Designing a nanobody against a CENP-V/GFA domain protein

The surface this nanobody covers is a patch of beta strands and neighboring loops on a CENP-V/GFA domain-containing protein from a Rhodospirillaceae bacterium. It is a fairly polar patch, where threonines and an arginine lie beside small loop residues.

Target sequence: MTMPVPYSGGCQCGAVRYTLSMDPERLYTCHCTECQTQSGSAFGMTMLVRENSLNVTGKLKEFIRTSDKGNSVKAYFCPECGVRIYGRPGYVKGVLSLKPGTLDDTSWLDPKIALWIKSSQHWFDLPRYTETLQEQ

Starting nanobody: QVQLQESGGGLVQAGGSLRLSCVASGRTLSPSFDVWFRQAPGKERKFVAAINNDVIDYAESVKGRFTISRDNAKNTVHLQMNSLKPEDTAVYYCHSYFRSERTHYWGKGTQVTVSS

Predicted starting complex, target first:
């Protein structure tokens, strides 16, 4: 199911809002332990979007970490309520990794790809149509 | 129930100015997230400008020419458009998101036509 642009979303407290003027490039879950930590959940969900399609209104704070492959990975979150809005992956330019749980309408989300399933929590079953990768 | 109505569109020569207004009616509203979009014929709706509390954002193509503002006493959002160019020709829509209701409202749009 496709939803018409523009999409919109934001943090929990309303201090940060955004619009997304293009359909996402990719939508996936990542079951690595880092994504479990950053999401505080069984896995993280990511929506790759063109940087020039995302317009953010509100102040964001930056957190920087180094990935296992040595890349600088930046995360941007609302400093008032802590909600993570997007990240800037260090391995590709021109895209942002938007946290799709921050969309106002999440009813259309249906990720077809699951990364790092070697670390997935054992109780969780993916839909059988999901493309899985063990260590990516 | 909130209704949004745009006004202030029309035909203007390149280099001219227009001031759009978007009036919210139906009840007095707290400050919201307000966005102007525009849609040229055959194109997708494009972000123009947004205001969220005191933070303002503009599309690169309109920076320095357009100014968004809000008059909370009148429940009105304005878009002052200066130095208009033919490529600014579009239907302009106002959009408001009210966090307390988690509800989006759209205006019906106002036509802006910039002739060369």
């Amino acid at each position: 199911m496709t939803m018409p642009v523009p999409y919109s979303g934001g943090c929990q407290c309303g201090a940060v809002r955004y619009t997304l003027s293009m359909d996402p490039e990719r939508l996936y879950t990542c079951h690595c332990t880092e994504c479990q930590t950053q999401s505080g959940s069984a896995f993280g969900m990511t929506m790759l979007v063109r940087e020039n399609s995302l317009n953010v209104t509100g102040k964001l704070k930056e957190f920087i970490r180094t990935s296992d492959k040595g890349n600088s990975v930046k995360a941007y979150f609302c400093p008032e309520c802590g909600v993570r809005i997007y990240g800037r992956p260090g391995y590709v330019k021109g895209v942002l990794s938007l946290k799709p749980g921050t969309l106002d309408d999440t009813s259309w989300l249906d990720p077809k790809i699951a990364l790092w399933i070697k670390s997935s929590q054992h109780w969780f079953d993916l839909p059988r149509y999901t493309e899985t990768l063990q260590e990516q | 129930q909130v209704q949004l109505q745009e006004s202030g569109g029309g035909l203007v020569q390149a280099g001219g100015s227009l001031r759009l207004s978007c009036v919210a009616s139906g009840r007095t509203l707290s400050p919201s997230f307000d966005v102007w979009f525009r849609q040229a014929p055959g194109k997708e709706r494009k972000f123009v400008a947004a205001i969220n509390n005191d933070v303002i954002d503009y599309a690169e193509s309109v920076k320095g020419r357009f100014t968004i503002s809000r008059d909370n006493a009148k429940n009105t959002v304005h878009l002052q458009m200066n130095s208009l160019k033919p490529e600014d020709t579009a239907v302009y829509y106002c959009h408001s998101y009210f966090r307390s209701e988690r509800t989006h409202y759209w205006g019906k749009g106002t036509q802006v036509t910039v002739s060369s």

Numbering runs sequentially along each chain and follows no antibody scheme. All structures and binding effects described here are computed predictions, with no laboratory measurement behind them.

At the start, the nanobody's three binding loops, CDR1 to CDR3, gather around target R17, T19 and T57, while its framework covers target P6 and N55. Each mutant is built from the best design so far, the incumbent, and compared with it. Mutations carry forward only when the mutant takes the incumbent's place.

1. What happens with I to M at position 56 in CDR2 and H to F at position 104 in CDR3? Prediction: the mutant ranks far worse. Binder H104 hydrogen-bonds to target D104, which a phenylalanine side chain cannot do, while binder I56 only grazes target T57. Losing that bond is a plausible cause, but the mutant has no reliable placement on the target, and the two effects cannot be separated.

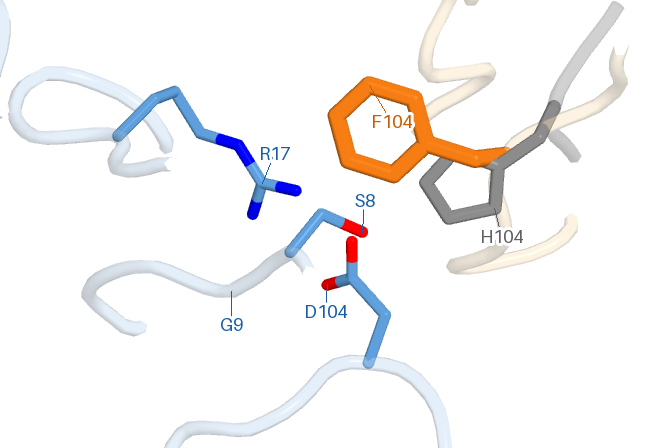
H to F at binder position 104, with the old side chain gray, the new one orange, and target S8, R17 and D104 blue. Throughout, dashed lines are the polar contacts of just the one model drawn; the text follows the consensus of the predictions, so the two can differ.

2. How does the nanobody fare with N to Y at position 52 in CDR2 and Y to K at position 97 in CDR3? Prediction: it ranks far worse. Binder N52 hydrogen-bonds to the backbone of target G14, A15 and T57, and binder Y97 rests against target R17 and D104. No convincing complex emerges. Tyrosine may be too bulky for the first site, and lysine may be repelled by the arginine at the second.

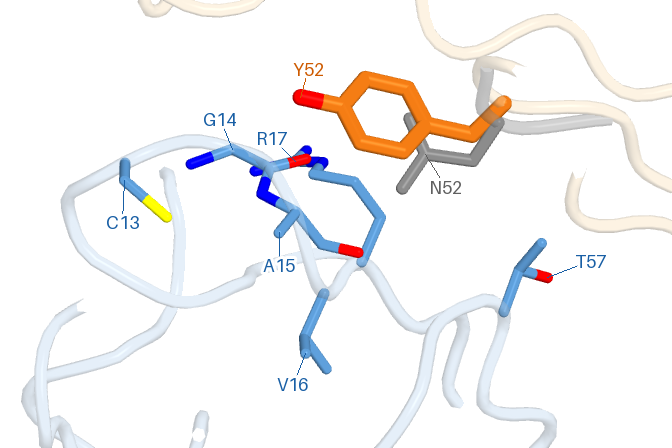
N to Y at binder position 52, overlaid on the incumbent's pose near target G14, A15, R17 and T57.

3. What about two CDR2 mutations, A to L at position 50 and D to T at position 57? Prediction: together they are expected to destabilize the complex greatly. Both original residues lie against target T57. Branched replacements might crowd it, though the mutant's position is too uncertain to tell.

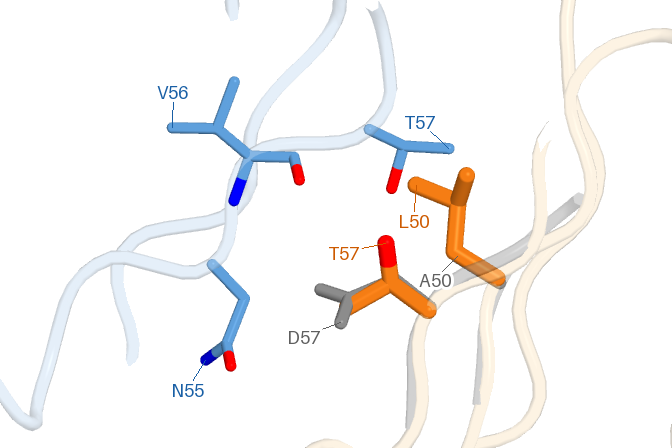
A to L at binder position 50 and D to T at position 57, overlaid on the incumbent's pose beside target N55, V56 and T57.

4. What follows from F to Y at position 33 in CDR1 and N to T at position 52? Prediction: a far worse ranking. Binder F33 spreads across target R17, T19 and T57. Tyrosine adds a hydroxyl that needs room and a partner, and threonine may not reach the backbone as asparagine does. Without a dependable pose, both explanations remain guesses.

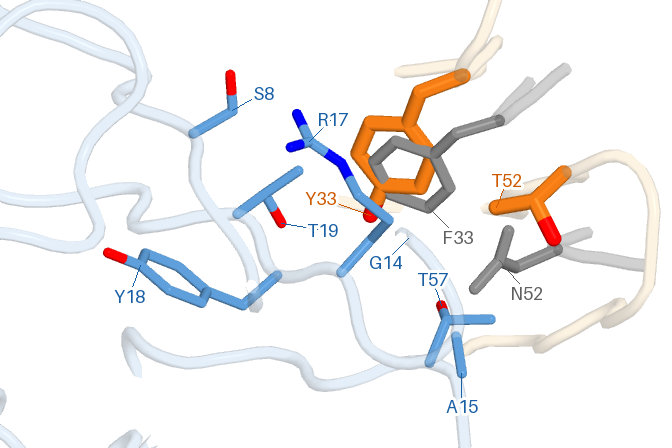
F to Y at binder position 33 and N to T at position 52, with target G14, A15, R17, T19 and T57.

5. How do F to I at position 33 and I to F at position 56 compare with the incumbent? Prediction: the pair ranks far worse. The composition is unchanged, but the aromatic ring moves from a well-packed site to one that hardly meets the target. Isoleucine probably cannot replace that broad face, although no trustworthy structure is available to check.

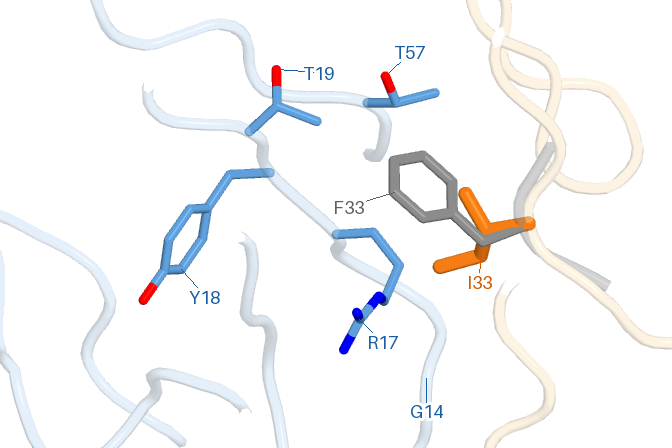
F to I at binder position 33, overlaid on the incumbent's pose by target R17, T19 and T57.

6. What does N to F at position 53 in CDR2 do alone? Prediction: it ranks worse. Binder N53 only brushes target G14 and A15, so lost contacts do little to explain why the mutant cannot be placed with confidence. A large hydrophobic ring may simply suit this loop poorly.

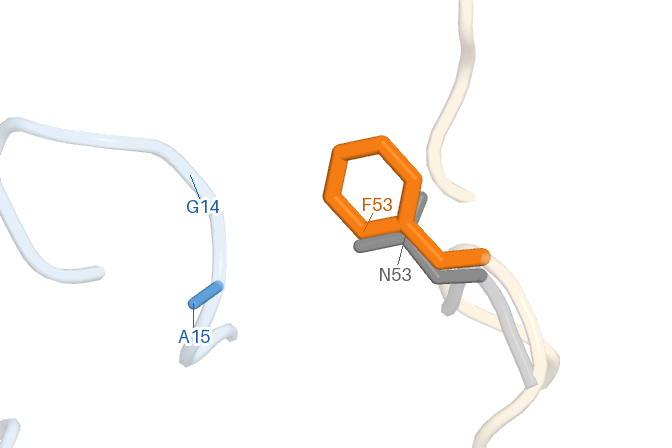
N to F at binder position 53, next to target G14 and A15.

7. And what does D to N at position 57 do alone? Prediction: it ranks far better and becomes the incumbent. Binder N57 keeps the aspartate's contact with target T57 and adds a hydrogen bond to the backbone of target V56. The two side chains have nearly the same shape, but the amide is neutral and can donate a hydrogen bond, which likely suits this stretch of strand.

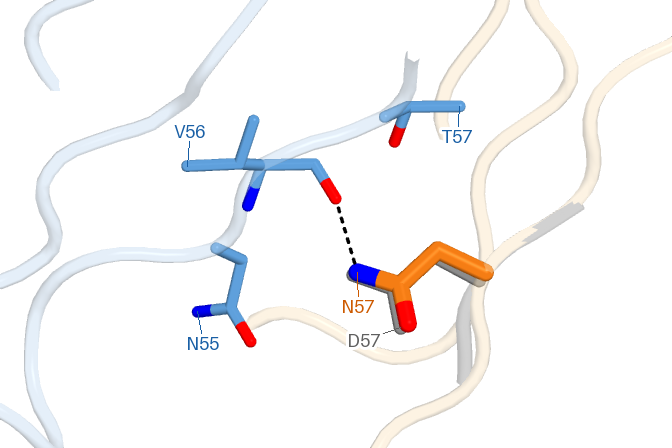
D to N at binder position 57, beside target N55, V56 and T57.

8. What is the effect of F to S at position 33 with I to S at position 56? Prediction: the mutant ranks far worse. Binder S33 still meets target R17 but loses T19, while binder position 56 stays marginal. Binder A50 also loses target T57, and binder N52 loses its contact with target R17 and its bond to the T57 backbone. Removing bulk seems to loosen the neighboring contacts too.

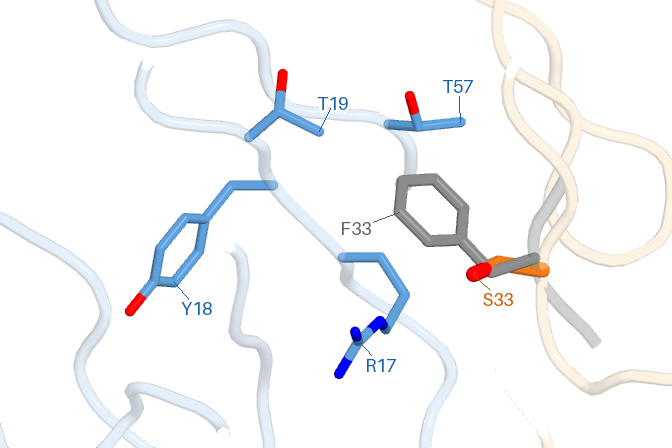
F to S at binder position 33, with target R17, T19 and T57.

9. Where do V to T at position 35 in CDR1 and N to W at position 52 leave the design? Prediction: it ranks far worse than the incumbent. Binder V35 sits against target T19, and threonine would make that contact more polar. Tryptophan is unlikely to fit where binder N52 bonds to the target backbone. The model settles on no clear arrangement, leaving both ideas unconfirmed.

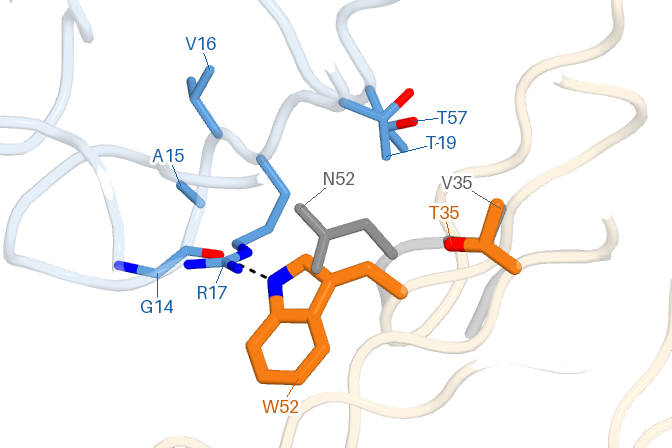
V to T at binder position 35 and N to W at position 52, with target G14, A15, T19 and T57.

10. What if V to I at position 35 accompanies R to Y at position 99 in CDR3? Prediction: the pair is predicted to destabilize the complex severely. Binder R99 hydrogen-bonds to the backbone of target Q12 and C13, a job a rigid tyrosine may be unable to take over. Isoleucine also adds bulk near target T19. How this mutant would sit is unresolved.

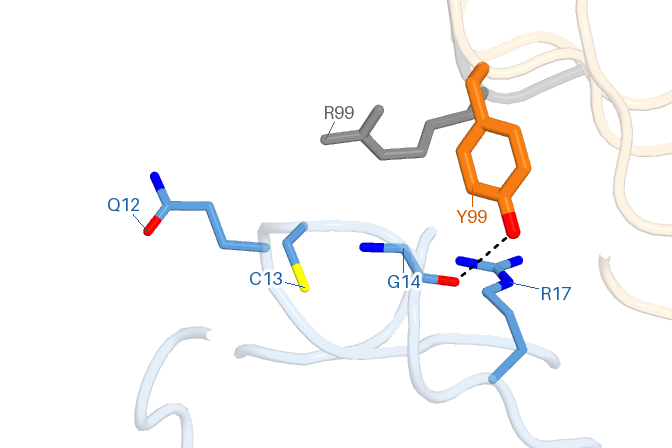
R to Y at binder position 99, near target Q12, C13 and G14.

11. How about V to A at position 35 with I to V at position 51 in CDR2? Prediction: this ranks worse. Binder A35 no longer keeps valine's contact with target T19, whereas binder position 51 only skims target T57 before and after. The missing packing is the visible difference, though trimming position 51 could matter inside the nanobody.

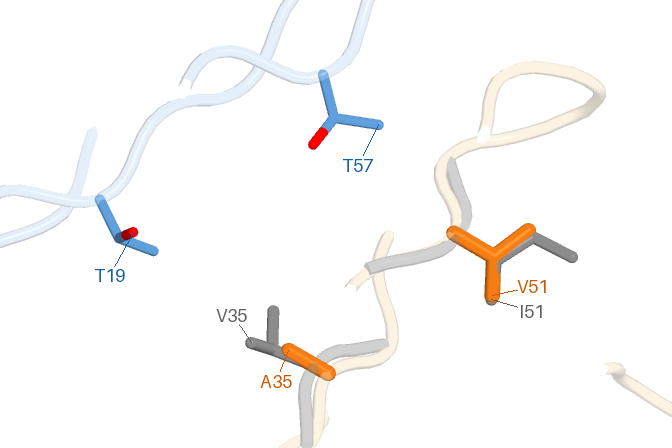
V to A at binder position 35 and I to V at position 51, with target T19 and T57.

12. What comes of Y to W at position 97? Prediction: the ranking is about level, and the incumbent stays. Binder W97 keeps tyrosine's contact with target R17 but loses D104, and binder R99 slips off target G14. This suggests that an aromatic face against the arginine matters more than the exact ring.

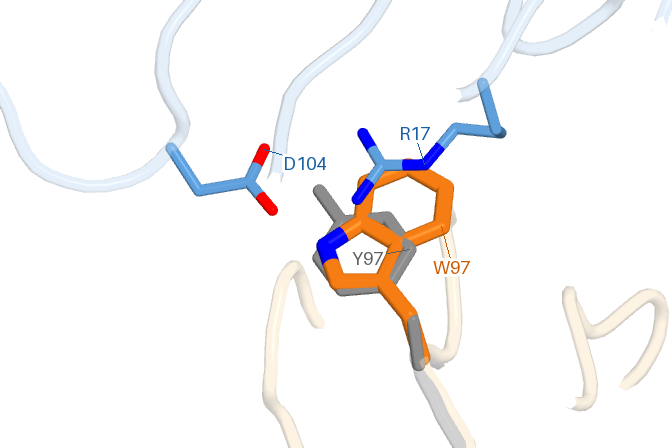
Y to W at binder position 97, beside target R17 and D104.

13. How do N to Q at position 52 and Y to F at position 97 perform? Prediction: they rank far worse. Glutamine keeps the amide but extends it by one carbon, which could misalign the bonds to target G14, A15 and T57. Phenylalanine keeps a ring for target R17 but drops the hydroxyl. With no credible pose, neither mutation can be singled out.

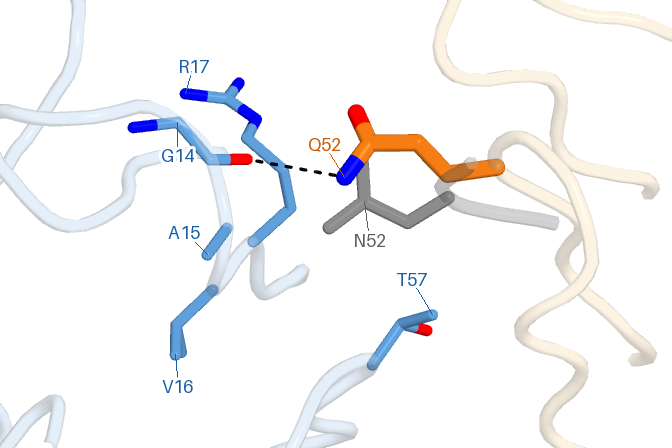
N to Q at binder position 52, with target G14, A15, R17 and T57.

14. What happens with V to H at position 55 in CDR2 and H to K at position 104? Prediction: the mutant ranks worse. Binder H55 touches target T57 and G58 as valine does. Binder K104, however, gives up histidine's hydrogen bonds to target S8 and D104 and scarcely meets either. An opposite charge near the aspartate apparently cannot stand in for well-placed bonds. Binder A50 also loses target T57.

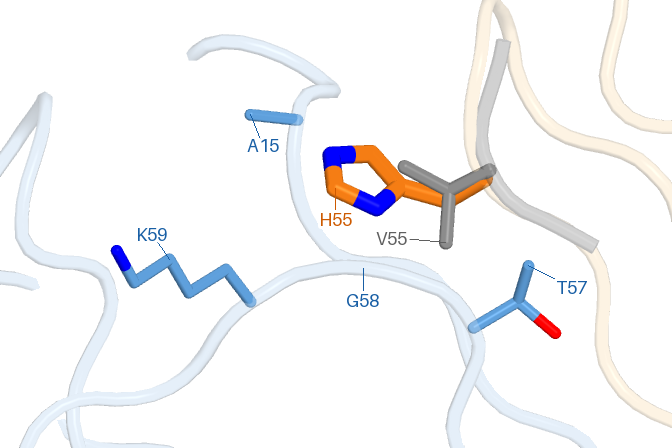
V to H at binder position 55, near target T57, G58 and K59.

15. What about T to S at position 28 in CDR1 and V to D at position 55? Prediction: this ranks better, and both mutations join the incumbent. Binder D55 keeps valine's contact with target G58, leaves T57 and forms a salt bridge with K59. Binder A50 loses target T57, and binder N52 loses its bond to that residue's backbone. Since binder position 28 makes no lasting contact in either form, the charge pair is the likelier benefit, though it is not tested alone.

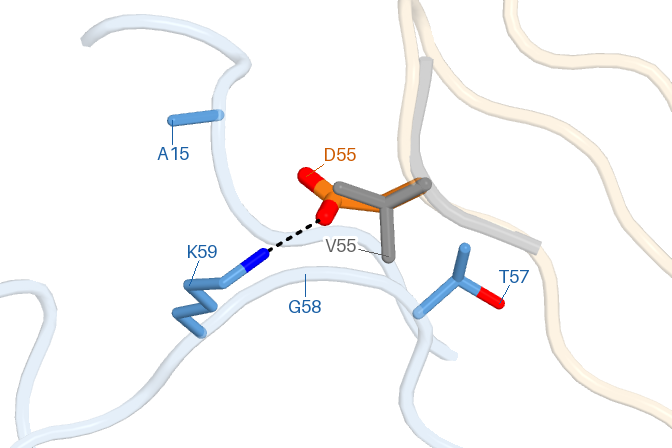
V to D at binder position 55, near target T57, G58 and K59.

16. How does the design respond to N to H at position 52 and I to L at position 56? Prediction: the pair is expected to destabilize the complex. Binder H52 still lies against target R17 and T57 and bonds to the G14 backbone, but the bond to A15 is gone. Binder L56 remains peripheral, so the missing bond is the more evident explanation.

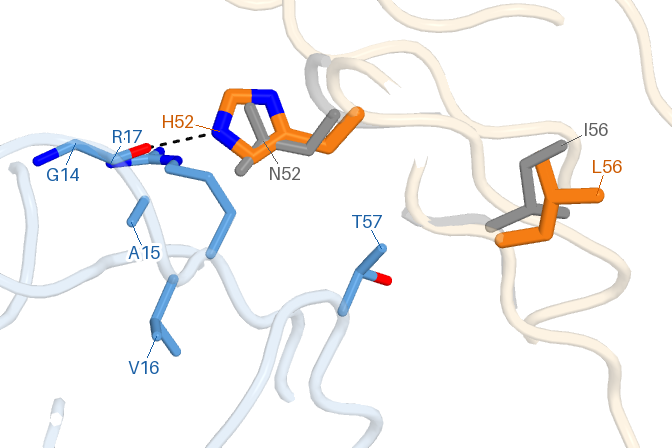
N to H at binder position 52 and I to L at position 56, with target G14, A15, R17 and T57.

17. What results from F to S at position 33 together with R to L at position 99? Prediction: a worse ranking. Binder S33 again loses target T19, and binder L99 touches target C13 and G14 without arginine's bond to the Q12 backbone. Binder N52 loses target R17. In the framework, binder R45 replaces W106 against target P6 and binder F47 reaches target T19, seemingly too little to compensate.

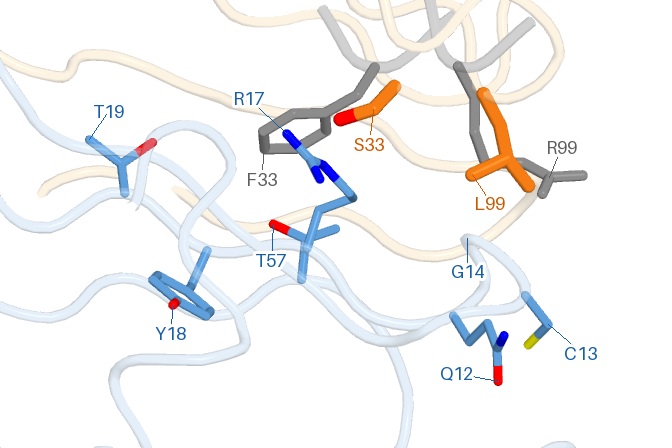
F to S at binder position 33 and R to L at position 99, with target Q12, C13, R17 and T19.

18. What do N to R at position 53 and H to N at position 104 bring? Prediction: they are expected to stabilize the complex, and both are kept. Where asparagine only grazes target G14, binder R53 bonds to the backbone of target C13, rests on A15 and forms a salt bridge with E80. Binder N104 preserves histidine's hydrogen bonds to target S8 and D104, with less packing. The new contacts point to the arginine, though its share is not isolated.

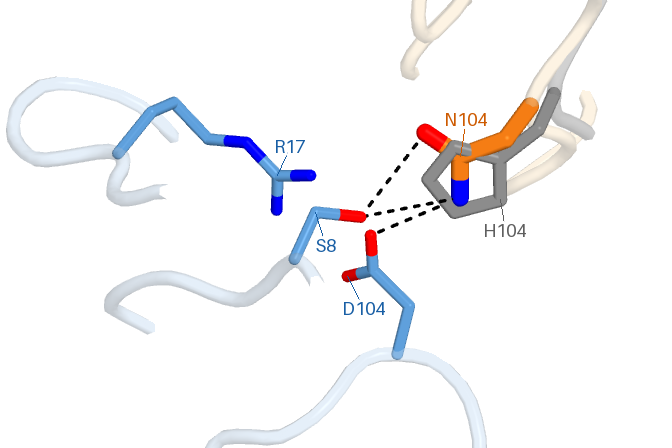
H to N at binder position 104, with target S8, R17 and D104.

The best design overall is mutant 18, which ranks far better than the start and has a confidently predicted interface. It carries T to S at position 28, N to R at position 53, V to D at position 55, D to N at position 57 and H to N at position 104.

Final nanobody: QVQLQESGGGLVQAGGSLRLSCVASGRSLSPSFDVWFRQAPGKERKFVAAINRDDINYAESVKGRFTISRDNAKNTVHLQMNSLKPEDTAVYYCHSYFRSERTNYWGKGTQVTVSS

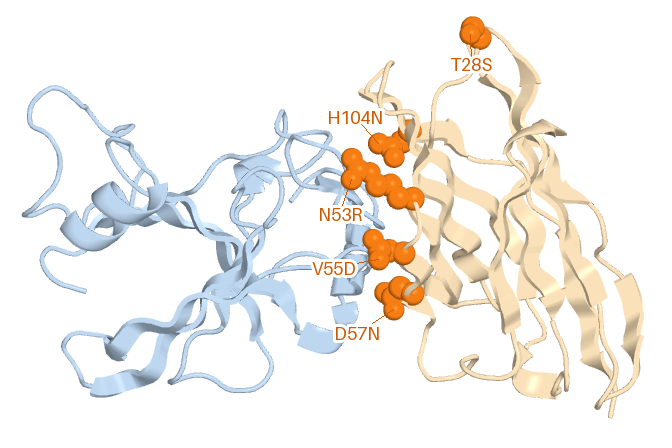
The whole final complex, with the target pale blue, the binder pale orange and the side chains that differ from the start as orange spheres.

Against this target, the predictions favor polar side chains that reach exposed backbone. Binder N52 serves target G14 and A15, binder R99 serves target Q12 and C13, and binder N57 serves target V56, the one gain traced to a single mutation. They also appear to favor matched charges, with binder D55 facing target K59 and binder R53 facing target E80, and a compact hydrogen-bonding residue at binder position 104 for target S8 and D104.

For packing, the predictions favor phenylalanine at binder position 33, valine at 35 and tyrosine or tryptophan at 97, together covering target R17 and T19. The binder's framework residues F37, F47 and W106 add contacts, though none is varied.

The changes to avoid, mostly inferred from paired mutations, are replacing binder N52 or R99, shrinking binder F33 or V35, and placing phenylalanine at binder position 53 or phenylalanine or lysine at 104. In these models, reach and hydrogen-bond geometry seem to count for more than added hydrophobic bulk.